# Fitting a minibinder to a MaoC-like domain

A tyrosine sits on a strand of our target, with arginines close by, offering a binder an aromatic ring, a hydrogen-bonding hydroxyl and positive charge in one place. The target is a MaoC-like domain-containing protein from Lachnospiraceae.

Target sequence: MMQIIHAACAHDQHTFDGWVIGKAFYGRYDDPEPVSFETRTQRMRQGYARLSSKGYDKERNLVQDLVLVLVDPSCVNGVTRRDTYTDVFPGRPMHGLTFPSEGLKRFLRDSGDTNPIHHGKQAVVPGLWILERLQGIWQCEAAQAADTDPDDHGLPLGFHIRFFHPVRTGQTVQLVCTENAITGVCGGLIYFHLQVNKL

Starting 68-residue minibinder: SRRERAFRDFLQDVKDILEDFFGDDEWSSDDDEGDDSPDGRHRRHMRRFMMYYVRNLIRRRLRKFLAQ

Predicted complex (target, then binder):
């Protein structure tokens, strides 16, 4: 996963400085790790962009996909949703998720993410780091629940994440999970929602 | 004409915005409107939030088109 994140962050570097991820898709289609990438800006508009990174194995099979919808935060300046606080969530509470500065530095180094919003006292947590963290949690939960069928690879999987509020490094985000989803909440607000689907 | 091309470009941008934000979601408005369960309320809340982004993007594109 880090390799396809790196490919996405290296594409059109600095073009999206100050922008945030509105939504992302990570497709894991097969077990092999990708060795080559094709990344492009599929759409570039005033206020948003869509990026696609496709990861291929040694035999040129498509094994991973990463799609980003990037948003210029100035598109929502002066607009505040009054009713963004959450009701009772369906699902099981999990432990809180934190974003320590040491982990942030490691992620920025490994991903090559140069977006200036990820620096400073109240740095915005990278959306792709959140996605990586949640994908890791999902895999641990799936591995513990794995049945005895050795032919079930559990792939292909699609990970759809939406970001509603920027997470900052000082925050602890509570996770609430269902069979197919993980929601991040803090202070009565939804910060992100992950949906996982078998493809 | 120049204005006809500009209008088609605007409509294509709106279509692309809607596909990019909602194209692969199960956010059918009719099914969600009648569901008062916690799941139904949660999906409506998330859809309304994403509509803030989309509404602002469309308004910016509309203002740009009308200024031509």
């Amino acid at each position: 996963m880090m390799q396809i994140i790196h490919a996405a962050c290296a594409h059109d570097q600095h073009t999206f400085d100050g922008w945030v991820i509105g939504k992302a898709f990570y497709g894991r289609y097969d077990d092999p790790e990708p060795v080559s990438f094709e990344t492009r800006t599929q759409r570039m508009r005033q206020g948003y962009a869509r990026l696609s990174s496709k990861g291929y194995d040694k035999e040129r099979n498509l094994v991973q996909d990463l799609v980003l919808v990037l948003v210029d935060p100035s598109c929502v300046n002066g607009v505040t949703r009054r009713d963004t606080y959450t009701d009772v969530f369906p699902g099981r509470p999990m432990h809180g998720l934190t974003f320590p500065s040491e982990g942030l530095k490691r992620f920025l180094r490994d991903s090559g993410d140069t977006n200036p919003i990820h620096h400073g006292k109240q740095a915005v947590v990278p959306g792709l780091w959140i996605l990586e963290r949640l994908q890791g949690i999902w895999q641990c939960e799936a591995a513990q629940a794995a049945d005895t069928d050795p032919d079930d690879h559990g792939l292909p999987l699609g990970f759809h994440i939406r970001f509603f509020h920027p997470v900052r490094t000082g925050q602890t985000v509570q996770l609430v999970c269902t069979e197919n989803a993980i929601t991040g909440v803090c202070g009565g607000l939804i910060y992100f929602h992950l949906q996982v689907n078998k493809l | 004409s120049r204005r006809e091309r500009a209008f088609r470009d605007f409509l294509q941008d709106v279509k692309d915005i809607l596909e990019d934000f909602f194209g692969d979601d199960e956010w059918s408005s009719d099914d969600d409107e009648g569901d008062d369960s916690p799941d139904g309320r949660h999906r409506r809340h998330m859809r309304r939030f994403m509509m803030y982004y989309v509404r602002n993007l469309i308004r910016r594109r509309l203002r740009k088109f009308l200024a031509q």

The binder's helix 1 lies against that tyrosine, Y48, while helix 3 runs from target P90, past F164, to C75. Each variant is built on the current lead, the best design so far, and compared with it. All structures and binding effects here are computed, and none has been tested experimentally.

## The ends of helix 3

In the starting binder, D39 rests against target P90 and N56 against target V79. Does D39E+N56A at least match that design? Yes, and it is predicted to surpass it.

E39 still meets P90, while A56 now touches target V76. A small nonpolar side chain may suit these valines better than an amide, though either swap could be responsible. Both carry forward.

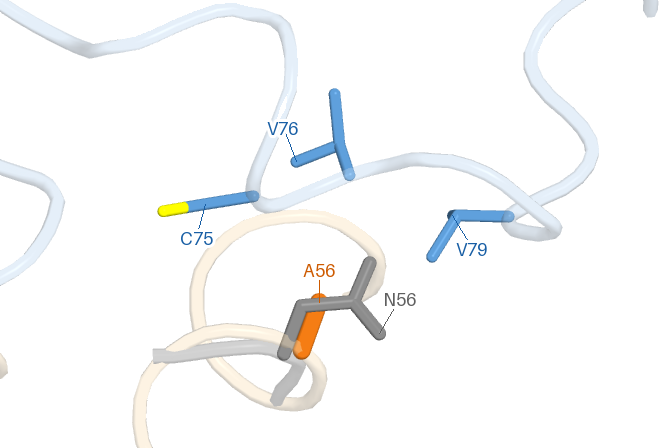
N56A is shown with the old side chain in gray, the new one in orange, and target C75, V76 and V79 in blue. The close-ups each come from a single predicted structure, whose polar contacts are dashed; only those that persist from model to model count as bonds in the text.

Binder R60 lies against target Q46 and C75. Is R60I worse at binding than the current lead? No, it is predicted to be better.

Isoleucine keeps the same partners. A compact hydrophobic group plausibly covers them without bringing positive charge toward an arginine-rich surface. I60 joins the lead.

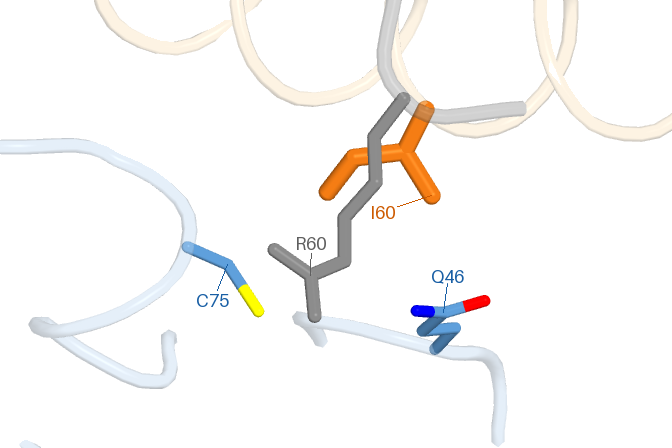
R60I is shown beside target Q46 and C75.

## The strand valines and the P90 loop

F21Y+R48E+I60L alters binder F21, which sits on target V69 and V71, R48, which grazes target D83, and I60, beside target Q46 and C75. Is it harmful or helpful? Very harmful, by the prediction, so the lead stays.

The model cannot place this variant reliably, leaving no contacts to interpret. A tyrosine hydroxyl could be unwelcome among valines, but none of the swaps is isolated.

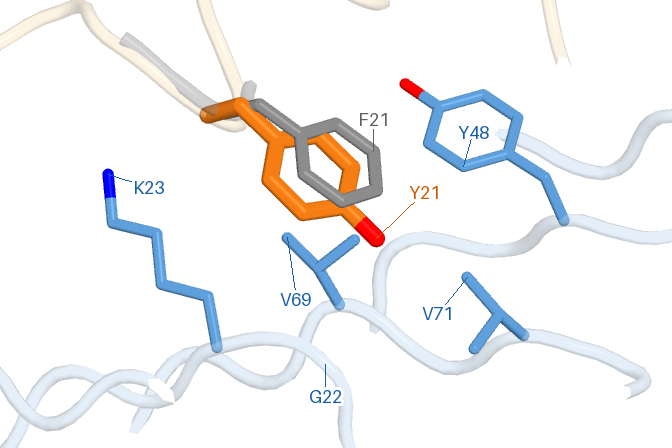
F21Y is shown with target K23, Y48, V69 and V71.

F21D+H42L changes that phenylalanine along with binder H42, which touches target Y85, F89, P90 and I190 and hydrogen-bonds to T183. Is this a better binder than the current lead? No, it is predicted to be far poorer, and is dropped.

D21 makes a backbone hydrogen bond with target K23 but abandons the valines. L42 retains Y85, F89 and P90. Losing the ring's hydrophobic cover is a likely cost, though this pair alone cannot assign blame.

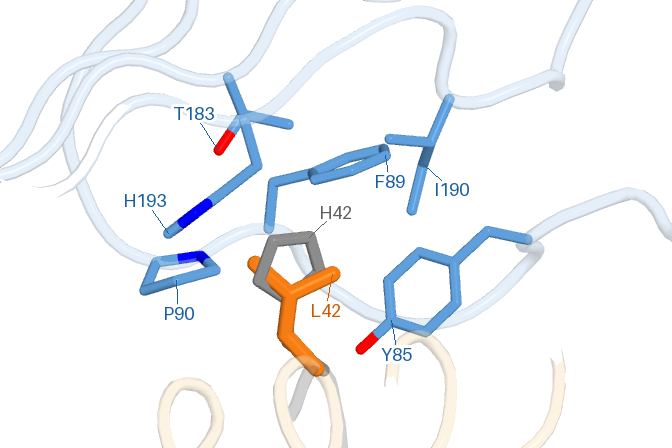
H42L is shown among target Y85, F89, P90, T183 and I190.

E26A+H42E replaces the same histidine and binder E26, a loop residue touching target Q195. Would it improve the binder? Probably not; it looks worse in the model and is set aside.

A26 has no lasting partner, and E42 keeps only target P90. Binder R41 also loses its salt bridge to target D87. A carboxylate seems poorly suited to the largely nonpolar surroundings of position 42, although E26A may contribute.

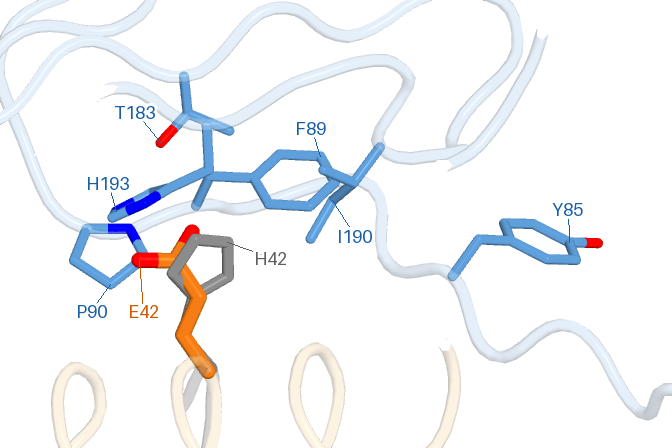
H42E is shown with target Y85, F89, P90 and I190.

Binder P38, early in helix 3, only brushes target Y85, V88 and P90. Is P38D at least as good as the current lead? No, its predicted binding falls short, so proline stays.

D38 skims P90, while binder R41 fits less closely against target D87 and binder H42 loses its bond to target T183. Proline may help position its neighbors, or the new charge may repel D87.

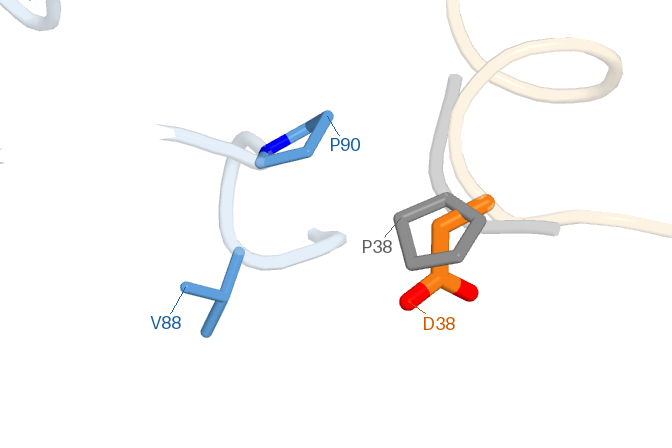
P38D is shown near target V88 and P90.

## Around D83, Y85 and F164

Binder F49 contacts target V79, D83, F164 and H165. Does F49Q bind worse than the current lead? No, the prediction is that it binds better, and the swap is kept.

Q49 stays against F164 and hydrogen-bonds to D83. An amide probably complements that carboxylate better than a phenyl ring, which cannot donate a conventional hydrogen bond.

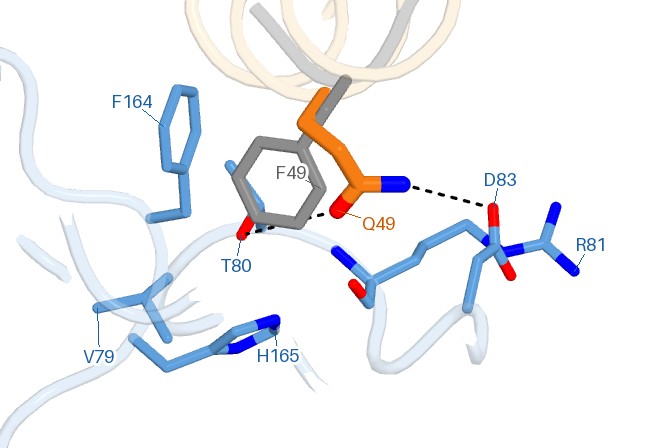
F49Q is shown with target V79, D83, F164 and H165.

H42L+Y53L+R61H spans helix 3. Binder H42 touches target Y85, F89, P90 and I190; Y53 meets target G22, V71 and V76 and bonds to the F163 backbone; R61 bonds to the target's Q46 backbone. Do the swaps hurt or help? They help, according to the model, and all three carry forward.

L42 lies against Y85, F89 and P90, with a backbone hydrogen bond to Y85. L53 covers target V71, V76 and V79, while H61 keeps the Q46 bond and leans on target R45. Better nonpolar fit may explain the shared gain. Since H42L is tolerated here, F21D looks the likelier culprit in their earlier pairing.

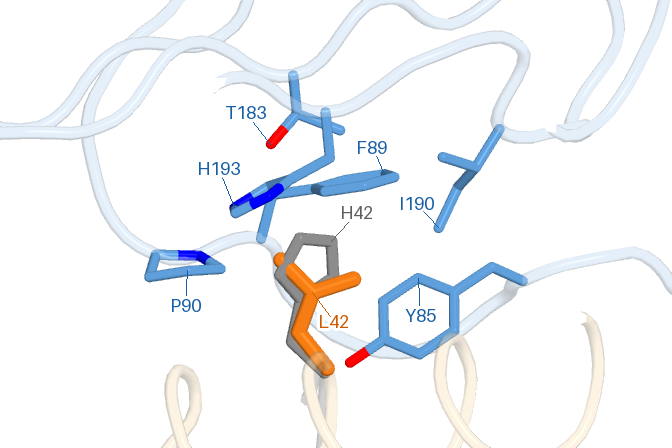
H42L is shown beside target Y85, F89, P90 and I190.

Binder H45 rests on target D83 and Y85. Is the H45W version a better binder? No, the two are predicted to be on par, and histidine stays.

W45 keeps Y85 and reaches target F164 and I190, but binder D20 and L42 lose backbone hydrogen bonds. The gains and losses may cancel.

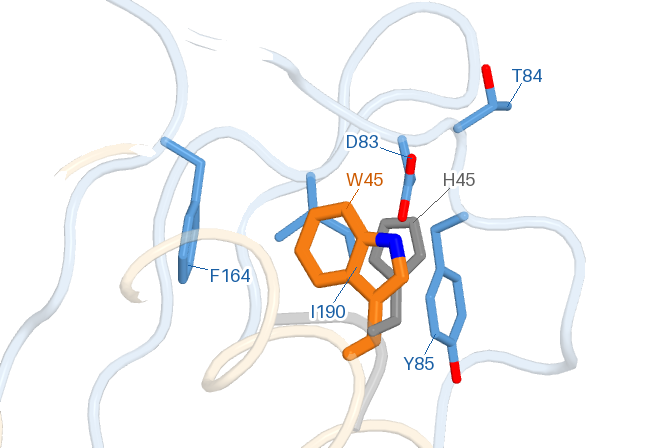
H45W is shown with target D83, Y85, F164 and I190.

## The binder's loop and the Q46 edge

E26D+M46F+L57Q changes binder E26, now just grazing target N197; M46, against target F164 and H193; and L57, against target G47, Y48 and V76. Would it make the binder better? Probably not; modeled binding looks worse, and the lead holds.

D26 touches target Q195, F46 adds target I190, and Q57 bonds to the G47 backbone but leaves V76. Binder M50 also loses target F164. The new contacts may not repay the lost hydrophobic ones.

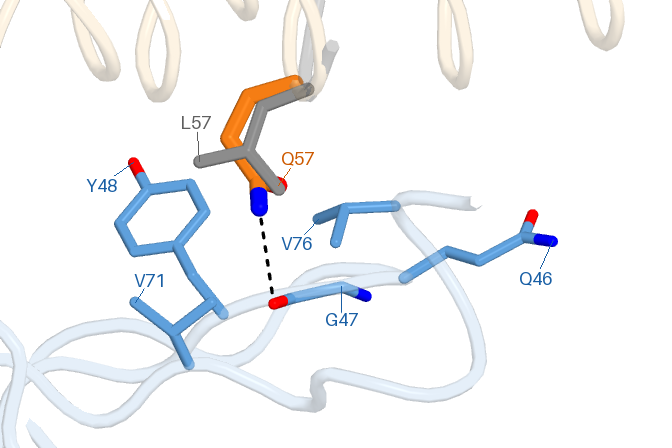
L57Q is shown among target G47, Y48, V71 and V76.

E26N+E39Y+I60W replaces that loop glutamate, binder E39 at target P90, and I60 at target Q46 and C75. Does it clear the bar set by the current lead? No, it is predicted to fall short and is not kept.

N26 hydrogen-bonds to target R162, Y39 adds target T178, and W60 keeps its partners. These contacts do not explain the decline.

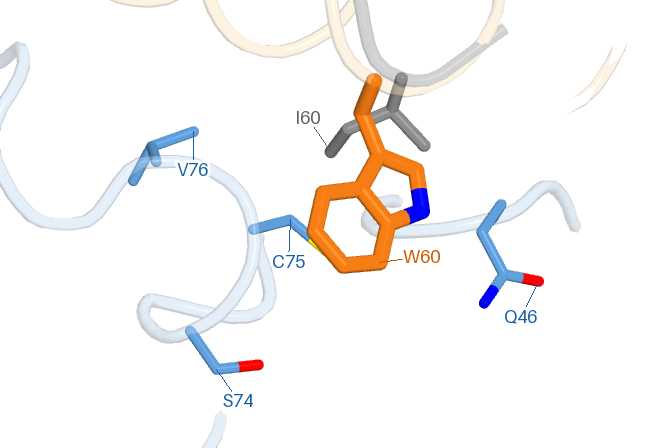
I60W is shown with target Q46, S74, C75 and V76.

## Back along helix 3

H45N+Y52D removes two binder rings: H45, on target D83 and Y85, and Y52, which touches target R81 and bonds to D83. Is this variant worse than the current lead? No, it is computed to be equivalent, and the lead is unchanged.

N45 hydrogen-bonds to D83 and touches target I190, while D52 bonds to the target's R82 backbone. One polar network appears to substitute for another.

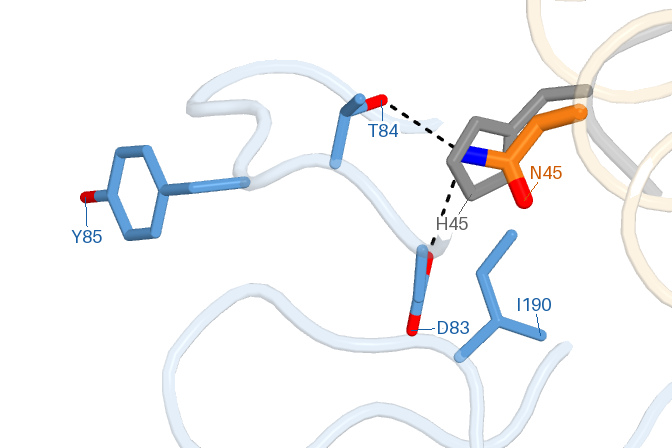
H45N is shown near target D83, T84, Y85 and I190.

H45Y puts a phenol in place of that histidine beside target D83 and Y85. Is it harmful or helpful? Neither, apparently, in the model, so H45 remains.

Y45 bonds to the D83 backbone and touches target Y85 and I190, while binder Y52 loses its D83 bond. Position 45 seems to accept quite different side chains.

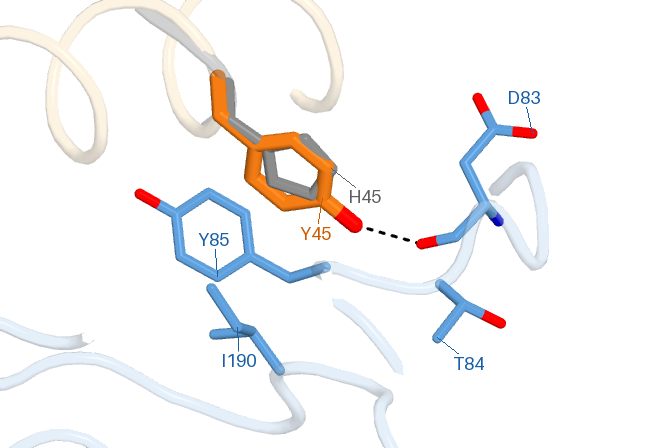
H45Y is shown with target D83, T84, Y85 and I190.

E39R+I60V reverses the binder's charge beside target P90 and trims its side chain at target Q46 and C75. Is this the better binder? No, it is predicted to be level with the current lead, which stays.

Both new residues keep those partners. Charge at 39 may matter little, and valine appears to stand in for isoleucine, though offsetting effects are possible.

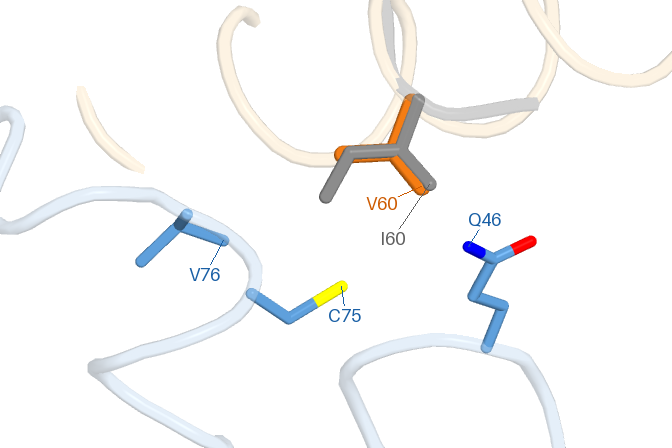
I60V is shown beside target Q46, C75 and V76.

## Y48 and its neighboring arginines

D20N+W27K+I60L changes binder D20, which forms salt bridges with target R43 and R50 and hydrogen-bonds to Y48; W27, which lies on target R162 and F164; and I60, at target Q46 and C75. Would it improve binding? Probably not; the prediction is far worse, and it is discarded.

No dependable bound arrangement emerges. Neutralizing D20 and placing lysine near R162 could both be costly. However, I60L appears in both variants that the model cannot place, so it cannot be assumed harmless.

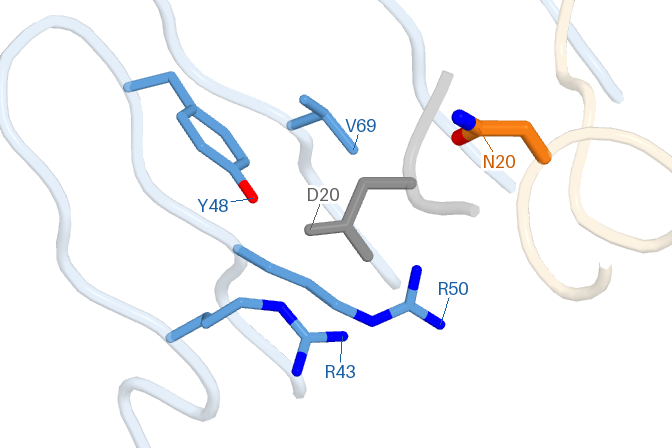
D20N, laid onto the earlier design's pose, is shown with target R43, Y48, R50 and V69.

Q49H+L57V+H61D alters binder Q49, at target D83 and F164; L57, at target G47, Y48 and V76; and H61, at target R45 and Q46. Does it at least equal the current lead? No, it is expected to bind less well and is left behind.

H49 trades the D83 bond for one to the F164 backbone, V57 retains only Y48, and D61 scarcely reaches R45. Binder F21 also loses target V71. The shorter side chains at 57 and 61 may leave this edge poorly covered.

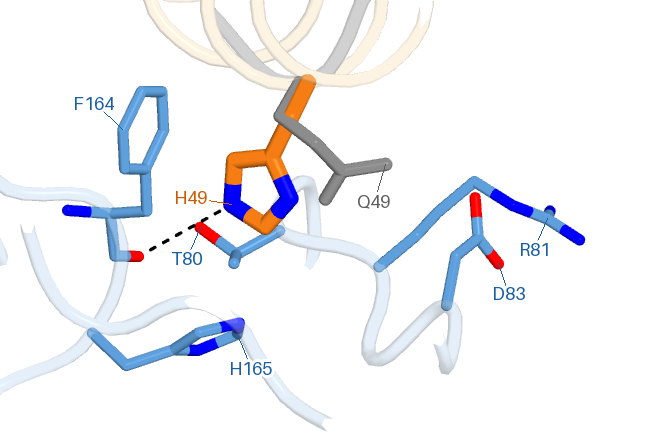
Q49H is shown with target D83, F164 and H165.

## What this target wants

The best design overall carries D39E+H42L+F49Q+Y53L+N56A+R60I+R61H and is predicted to bind far better than the start.

Final sequence: SRRERAFRDFLQDVKDILEDFFGDDEWSSDDDEGDDSPEGRLRRHMRRQMMYLVRALIRIHLRKFLAQ

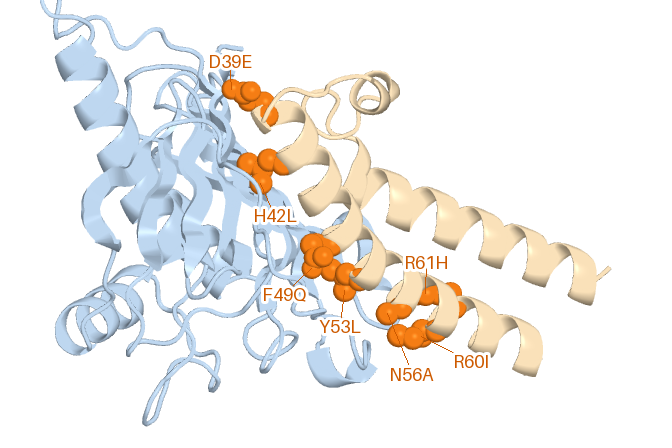
The final complex is shown with the target in pale blue, the binder in pale orange, and side chains that differ from the start as orange spheres.

On the binder's helix 1, the predictions favor keeping acidic D13, D16 and D20 facing the target's R43, R45 and R50 cluster, and F21 over target V69 and V71. In the binder's loop, W27 covers target R162 and F164. Support for these comes from contacts and combined swaps.

On helix 3, the clearest preferences are glutamine at 49, hydrogen-bonding to target D83, and isoleucine at 60, each supported by a single swap. The favored combination also has leucines at 42, 53 and 57 on nonpolar patches, a small alanine at 56 and histidine at 61. Positions 39 and 45 look more permissive.

The predictions argue against aspartate at binder position 38. Less certainly, because the swaps come in groups, they disfavor more polar residues at 21, acid at 42 or 61, a shorter or polar residue at 57, tryptophan or leucine at 60, and giving up D20 and W27.